Client: The target, a core-binding (CB) domain-containing protein from Hyphomicrobiales, presents a mostly helical site where hydrophobic side chains lie beside charged ones. How can an antibody cover the greasy surface without burying charges unpaired?

The target sequence: MNQLATLSIYPAPVLVTAAGERAAYRFLEFFTAQIRNPNTRRAYAEAVGDFCSWMEARGLPSIAAVGSIHIAAYVEELGHTHSAPTVKQRLAAIRMMFN

The starting Fv: VH: QVQLQQSGADLVRPGASVKLSCTASGFTFTFLLIHWVKQRPEQGLEWIGRILLAFGVAKYAPKFQDKATLTADTSSNTAYLQLSSLTSEDTAVYYCGRLPNPGSWGQGTTLTVSS VL: DIVMTQSQKLMSTSVGDRVSITCKASQIVKDAVAWYQQKPGQSPKPLIYLTSKRDTGVPDRFTGSGSGTDFTLTINNVQSDDLADYFCLQHNIKPDTFGAGTKLELK

A model of the two together, with the target as the first chain:
């Protein structure tokens, strides 16, 4: 099972599928077990949705294709349009997509 | 190889509401965005909005904010498009789809609003 | 909203020809430009994403190019199966917007 993180080259569909399923299970587990405040859950869900739209615009078909360079670029873009506390919150949500 | 299966054609009266469905199969992705597009011959393709299937969080094109409501049922991997206060302008084919990589679209649902 | 203009509504061609279909954005956009093929009674089929990358199974006679405001879908060695409507899409800036389409037909 491939992981998180810094891999920039993937064997094609098998690794993408496996990583996507694992990441989805981790995020659902975090979402249901760790975040009890409904406003925080909504903010995290919105952060994930916006990041997925950003992935589409960059031709990234799943989170398995996302490397550290993509995360760094997205965080820099957020810093231009959002406050530092908002950027930190969005980054926390995004990090959980990969843990 | 995500496949999107849409609900069948519908004939409704003006002023009513309708709820169209789009079921994803092939893979189960918590992070799957489902887009909705309206097509009329004179107006072409119009993006309605998108929804993150697992969490039901949506964004809309401004012109559809008061017409369309996007919802999701994660247990069935189904996205819904609800259209309210129907008029003849809502007569169209409605597509759900993934944009653009990897692209796939449902077969379309023809909605006819007959006055 | 960004307007995507396909100035050629109808293009006539012959099998074997090279055809270029243009799409112009009302302001500078980045690489998130896609092209779709649609035949009567069918849903749009993805062809090109990220301006120039072919979707899975798309023949290499379909190529995309462009930047800024000007984008082009080129079909080399046109086949009878390529006769369809072609639409561009930008999804750089919300809302996502489509061109009005270009119909490709035989002379």
């Amino acid at each position: 099972m491939n992981q998180l993180a810094t891999l920039s080259i993937y064997p094609a569909p098998v690794l993408v599928t496996a990583a996507g399923e694992r990441a989805a299970y981790r995020f659902l587990e975090f979402f249901t077990a760790q975040i009890r405040n409904p406003n925080t859950r909504r903010a995290y869900a919105e952060a994930v949705g916006d990041f997925c739209s950003w992935m589409e615009a960059r031709g990234l078909p799943s989170i398995a294709a996302v490397g550290s360079i993509h995360i760094a670029a997205y965080v820099e873009e957020l810093g231009h349009t959002h406050s530092a506390p908002t950027v930190k919150q969005r980054l926390a949500a995004i990090r959980m997509m990969f843990n | 190889q995500v496949q999107l299966q849409q609900s069948g054609a519908d004939l409704v009266r003006p002023g009513a509401s309708v709820k169209l469905s789009c079921t994803a199969s092939g893979f189960t992705f918590t992070f799957l965005l489902i887009h909705w597009v309206k097509q009329r011959p004179e107006q072409g393709l119009e993006w309605i909005g998108r929804i993150l299937l697992a969490f039901g969080v949506a964004k809309y094109a401004p012109k559809f904010q008061d017409k369309a409501t996007l919802t999701a049922d994660t247990s069935s991997n189904t996205a819904y498009l609800q259209l309210s206060s129907l008029t003849s302008e809502d007569t169209a084919v409605y597509y759900c789809g993934r944009l653009p990589n990897p692209g796939s679209w449902g077969q379309g649902t023809t909605l006819t609003v007959s006055s | 909203d960004i307007v995507m203009t396909q100035s050629q509504k109808l293009m006539s061609t012959s099998v074997g020809d090279r055809v270029s279909i243009t799409c112009k954005a009302s302001q500078i956009v980045k690489d998130a430009v896609a092209w779709y093929q649609q035949k009567p009674g069918q849903s749009p089929k993805p062809l090109i994403y990220l301006t120039s990358k072919r979707d899975t199974g798309v023949p290499d006679r379909f190529t995309g190019s462009g930047s800024g405001t000007d984008f082009t879908l080129t079909i080399n060695n046109v086949q009878s199966d390529d006769l369809a409507d072609y639409f561009c899409l930008q999804h750089n800036i919300k809302p996502d917007t489509f061109g009005a389409g270009t119909k490709l037909e035989l002379k």

Consultant: We can compare each trial with the reference, the best design so far. All structures and outcomes here are computed predictions, untested by experiment. Numbering runs sequentially along each chain, and antibody residues are marked heavy or light.

Client: What does heavy F31N with light L50T do?

Consultant: Predicted affinity decreases. Heavy F31, in CDR-H1, nestles among target A24, F27, V48, C52, I63 and M97, whereas polar asparagine only grazes C52 and I63. Light T50 largely gives up leucine's packing against target R58 and G59. Either loss could be responsible.

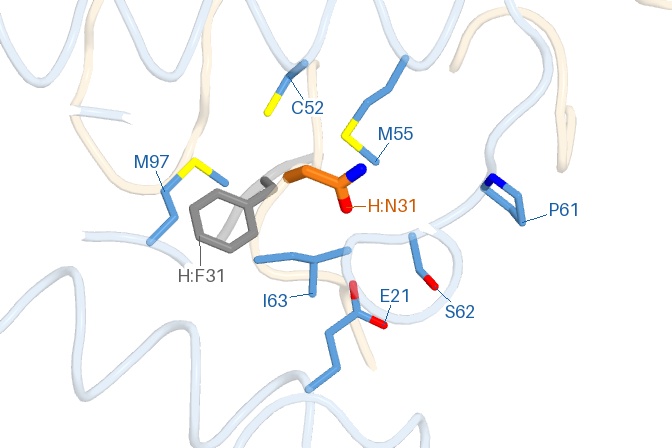
Heavy F31N near target C52, I63 and M97, with the old side chain gray, the new orange and target residues blue. Each close-up shows one of several predicted models, with close polar atoms joined by dashes; a bond that most other predictions lack is treated as absent in the text.

Client: And heavy R98H with light A32V?

Consultant: The pair is predicted to diminish binding. Heavy 98 trades a glancing contact with target P61 for one with E56. Light V32 still meets target A57, but light L50 loses target G59. Neither substitution is isolated.

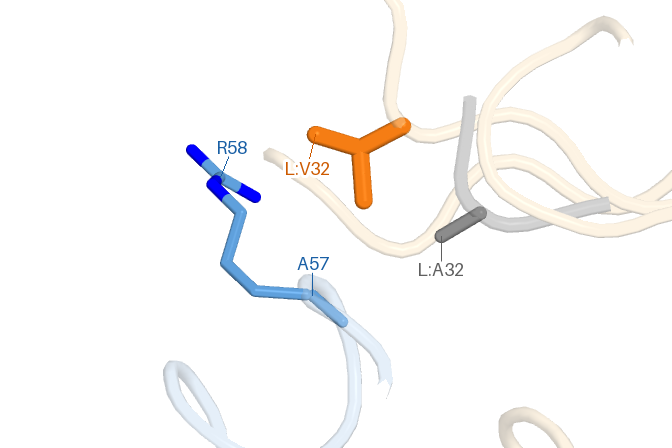
Light A32V beside target A57 and R58.

Client: What about heavy R50G, in CDR-H2?

Consultant: Predicted affinity falls. Arginine forms a salt bridge with target D50 and hydrogen bonds to S53 and the G49 backbone. Glycine has no side chain to supply these, and the antibody shifts.

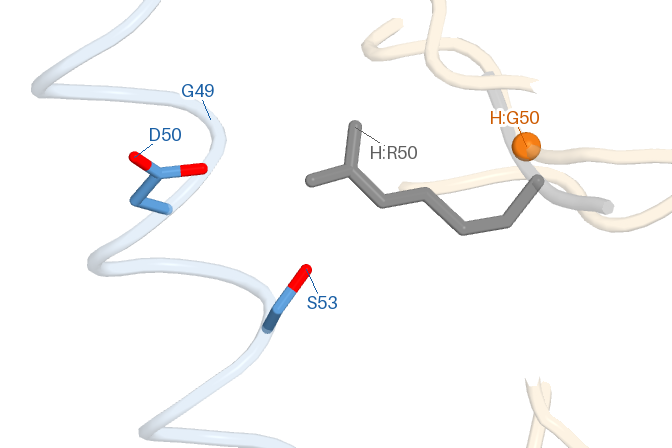
Heavy R50G with target G49, D50 and S53.

Client: Heavy L33F?

Consultant: It is predicted to diminish binding greatly. Leucine rests against target C52, S53 and E56. The ring may be too bulky there, though the variant cannot be placed reliably enough to tell.

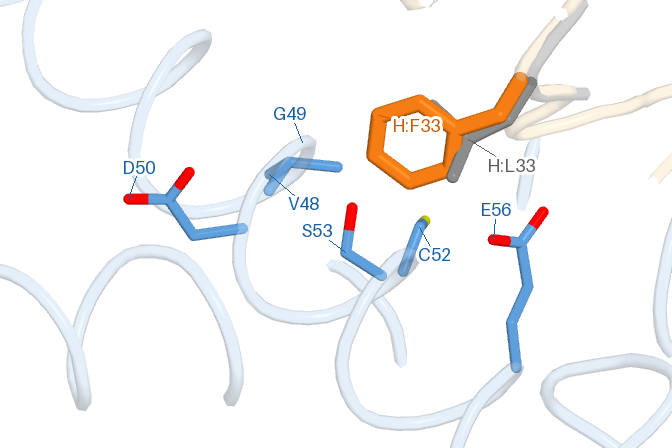
Heavy L33F, overlaid on the reference pose, near target C52, S53 and E56.

Client: How does light A32L, in CDR-L1, fare?

Consultant: Predicted affinity decreases. Although larger, leucine only brushes target A57. Heavy R50 also loses target G49, and light L50 loses target G59, suggesting that extra bulk unsettles other contacts.

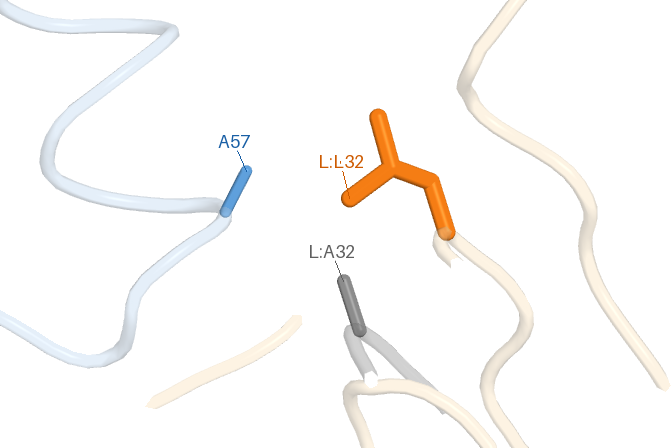
Light A32L beside target A57.

Client: And heavy L33V?

Consultant: Predicted affinity drops sharply. Valine keeps target C52 and E56 but loses S53. The pose moves, separating light A32 from target A57, while light Y49 replaces light L50 at target G59. Since phenylalanine also fares badly, this spot seems to need leucine's size and shape.

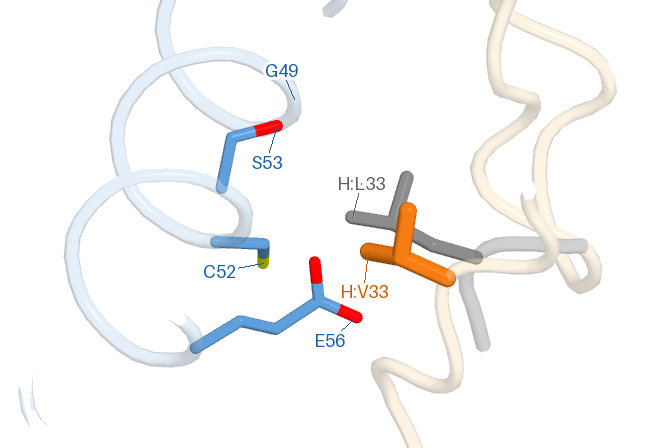
Heavy L33V with target C52, S53 and E56.

Client: What follows from heavy T30I with light A32K?

Consultant: A large decrease in predicted affinity. Heavy I30 retains target A24 and L28. Light K32 forms a salt bridge with target E77 but approaches the similarly charged R58. The antibody shifts, and heavy R50 loses its backbone hydrogen bond. Repulsion or crowding may outweigh the new bridge, although isoleucine could contribute.

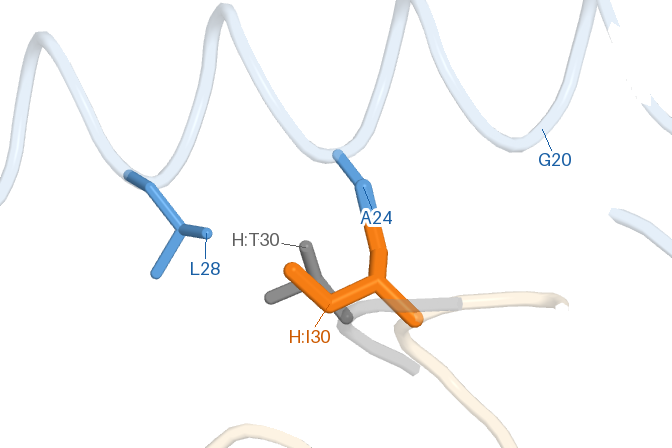
Heavy T30I near target G20, A24 and L28.

Client: Heavy F55L/P102D?

Consultant: Predicted affinity is essentially unchanged, so the reference stays. In a shifted pose, heavy L55 keeps target F31 and A45, loses F27 and L28, and gains V48. Heavy D102 lacks proline's contact with target P61. The effects could be small or offsetting.

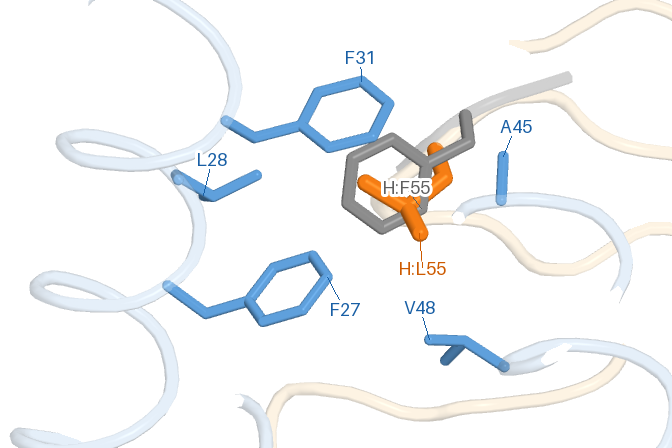
Heavy F55L among target F27, L28, F31, A45 and V48.

Client: What about heavy F31Y with light A32L?

Consultant: Together they are predicted to diminish binding severely. Tyrosine loses target A24 and F27 as the pose changes, while light L32 stays against target A57. The decline exceeds that of light A32L alone, suggesting that the hydrophobic pocket accommodates a hydroxyl poorly.

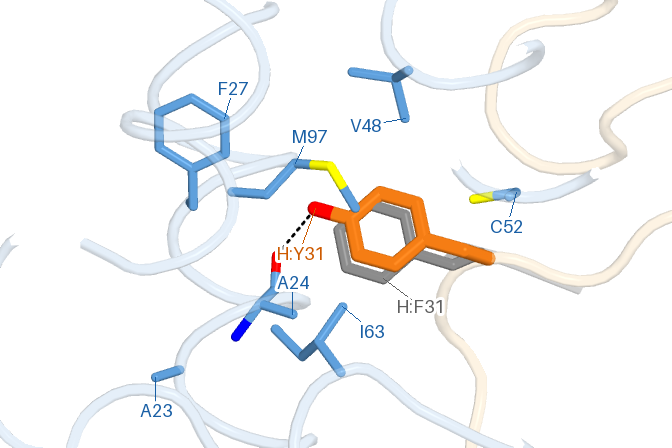
Heavy F31Y among target A24, F27, V48, C52, I63 and M97.

Client: Heavy V57K with light L50Y?

Consultant: Predicted affinity goes down. Heavy K57 keeps target A45 and E46, light Y50 adds target A57 to R58 and G59, and heavy K59 gains a salt bridge with target E46. These contacts do not explain the decline.

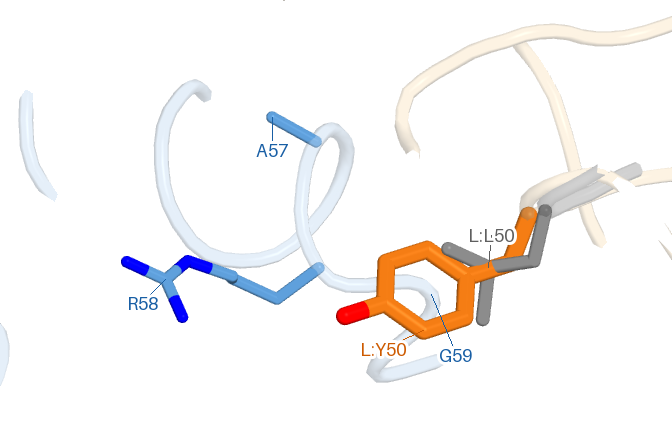
Light L50Y beside target A57, R58 and G59.

Client: And heavy F27W?

Consultant: Predicted binding holds about level, and the substitution is not kept. Neither ring touches the target consistently.

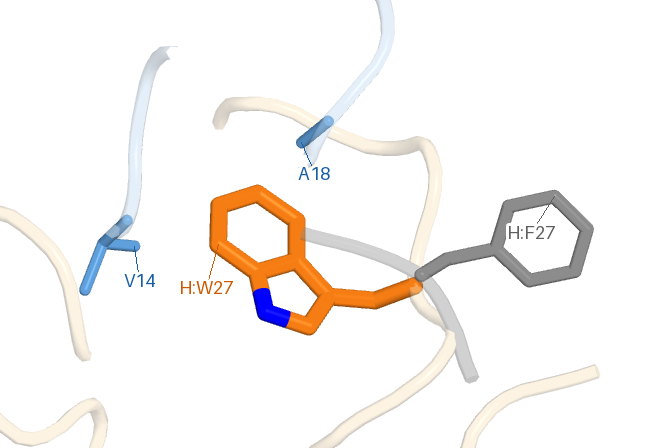
Heavy F27W near target V14 and A18, with the old binder overlaid on the new pose.

Client: What does light H91D, in CDR-L3, do?

Consultant: It is predicted to diminish binding. Histidine lies against target E56, whereas aspartate merely skims S53 and A57, and contacts rearrange in both antibody chains. Repulsion between the two carboxylates is a plausible cause.

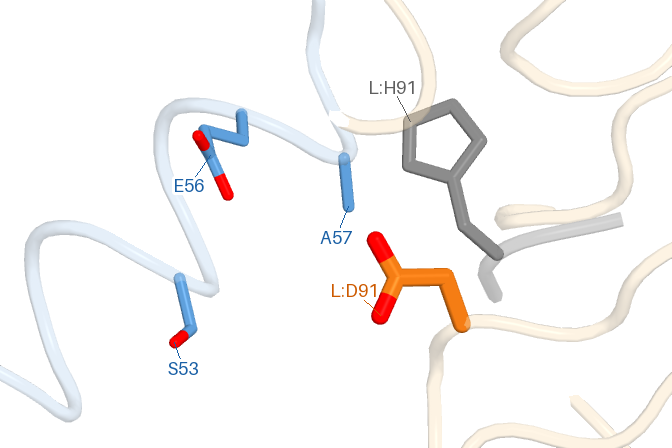
Light H91D with target S53, E56 and A57.

Client: Heavy F29D?

Consultant: Predicted affinity increases, making this the reference. Phenylalanine has no stable target contact, while aspartate settles against target S62. A small polar side chain may suit this target loop better.

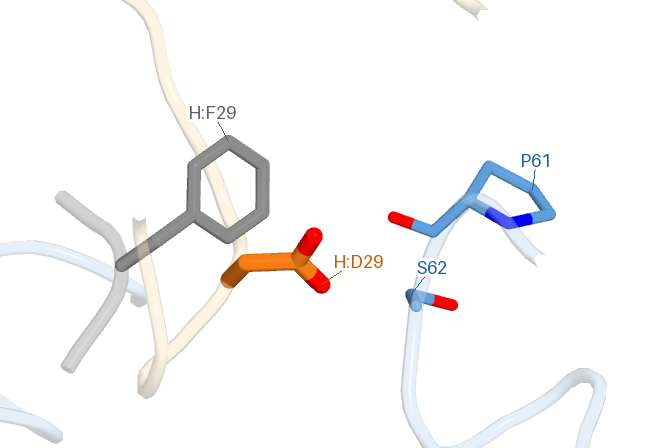
Heavy F29D near target P61 and S62, with the old binder overlaid on the new pose.

Client: And heavy T30P?

Consultant: It is predicted to boost binding and is carried forward. Proline touches target A23, A24 and F27, just as threonine does in the reference. The gains lie elsewhere: heavy D29 hydrogen-bonds to the target I63 backbone, heavy T74 reaches target A24, and light Y49 meets target G59. Proline's restricted backbone may hold CDR-H1 in a favorable shape.

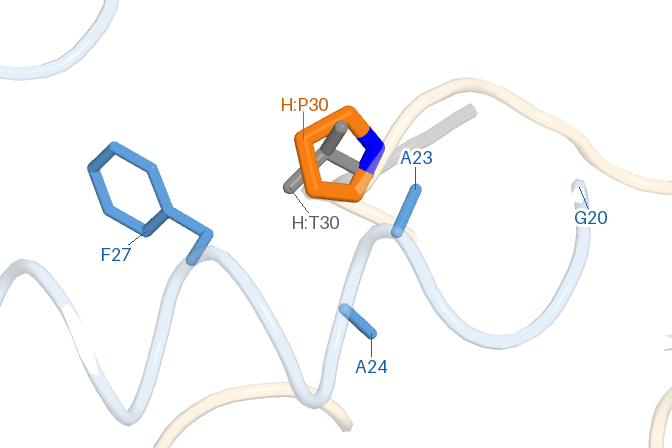
Heavy T30P beside target A23, A24 and F27.

Client: How about heavy R50L/V57H?

Consultant: Predicted affinity decreases steeply. Heavy L50 forfeits arginine's salt bridge and hydrogen bonds, scarcely reaching target S53, while heavy H57 preserves valine's contacts with target A45 and E46. Given heavy R50G, the lost polar network is the likelier cause, though histidine may share the blame.

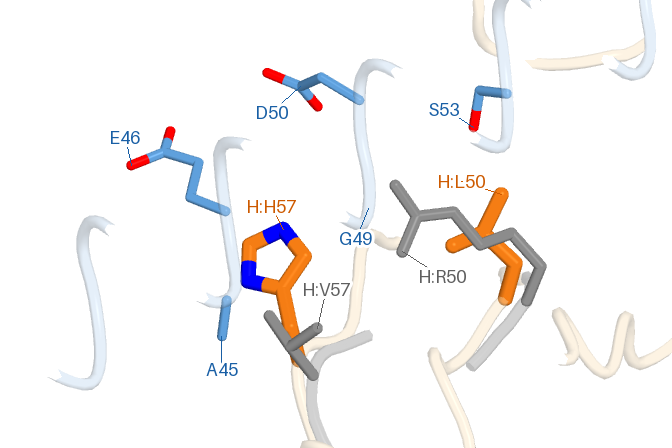
Heavy R50L/V57H with target A45, E46, G49, D50 and S53.

Client: Heavy F55L/N101T?

Consultant: This pair is predicted to boost binding and becomes the reference. Heavy L55 covers target F27, L28, F31, A45 and V48, as phenylalanine does in the preceding reference. Heavy T101 loses asparagine's hydrogen bond to the target G59 backbone, and heavy F31 loses target V48. The contacts leave the gain unexplained, and neither substitution can be credited alone.

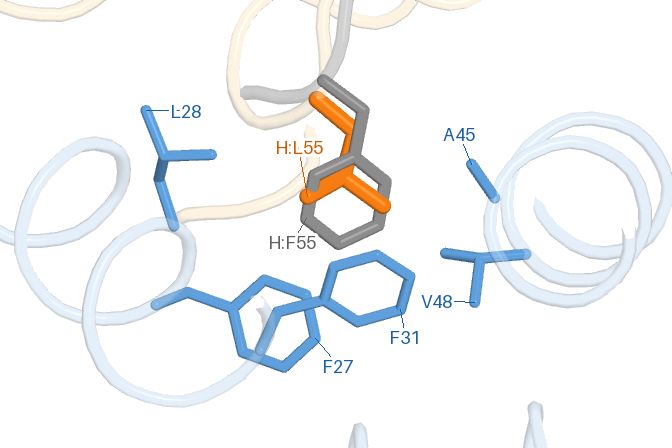
Heavy F55L among target F27, L28, F31, A45 and V48.

Client: Which design is best overall?

Consultant: The one carrying heavy F29D/T30P/F55L/N101T and the original light chain, with predicted affinity far above the start.

Its sequence: VH: QVQLQQSGADLVRPGASVKLSCTASGFTDPFLLIHWVKQRPEQGLEWIGRILLALGVAKYAPKFQDKATLTADTSSNTAYLQLSSLTSEDTAVYYCGRLPTPGSWGQGTTLTVSS VL: DIVMTQSQKLMSTSVGDRVSITCKASQIVKDAVAWYQQKPGQSPKPLIYLTSKRDTGVPDRFTGSGSGTDFTLTINNVQSDDLADYFCLQHNIKPDTFGAGTKLELK

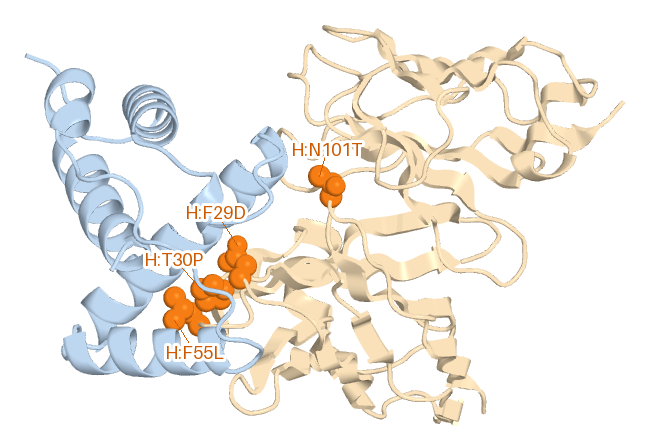
The final complex, with the target pale blue, the binder pale orange and substituted side chains as orange spheres.

Client: So what does this target want from a binder?

Consultant: The predictions favor closely fitted hydrophobic side chains: phenylalanine at heavy 31 in the pocket around target C52, I63 and M97, leucine at heavy 33, and leucine or phenylalanine at heavy 55. For the neighboring acids, they favor arginine at heavy 50 against target D50 and histidine at light 91 against target E56. Aspartate at heavy 29 and proline at heavy 30 appear to improve the fit of CDR-H1.

They argue against resizing heavy 33, enlarging the alanine at light 32, removing heavy R50 or making light 91 acidic. Polar groups at heavy 31 also look unfavorable, though that evidence comes only from paired substitutions.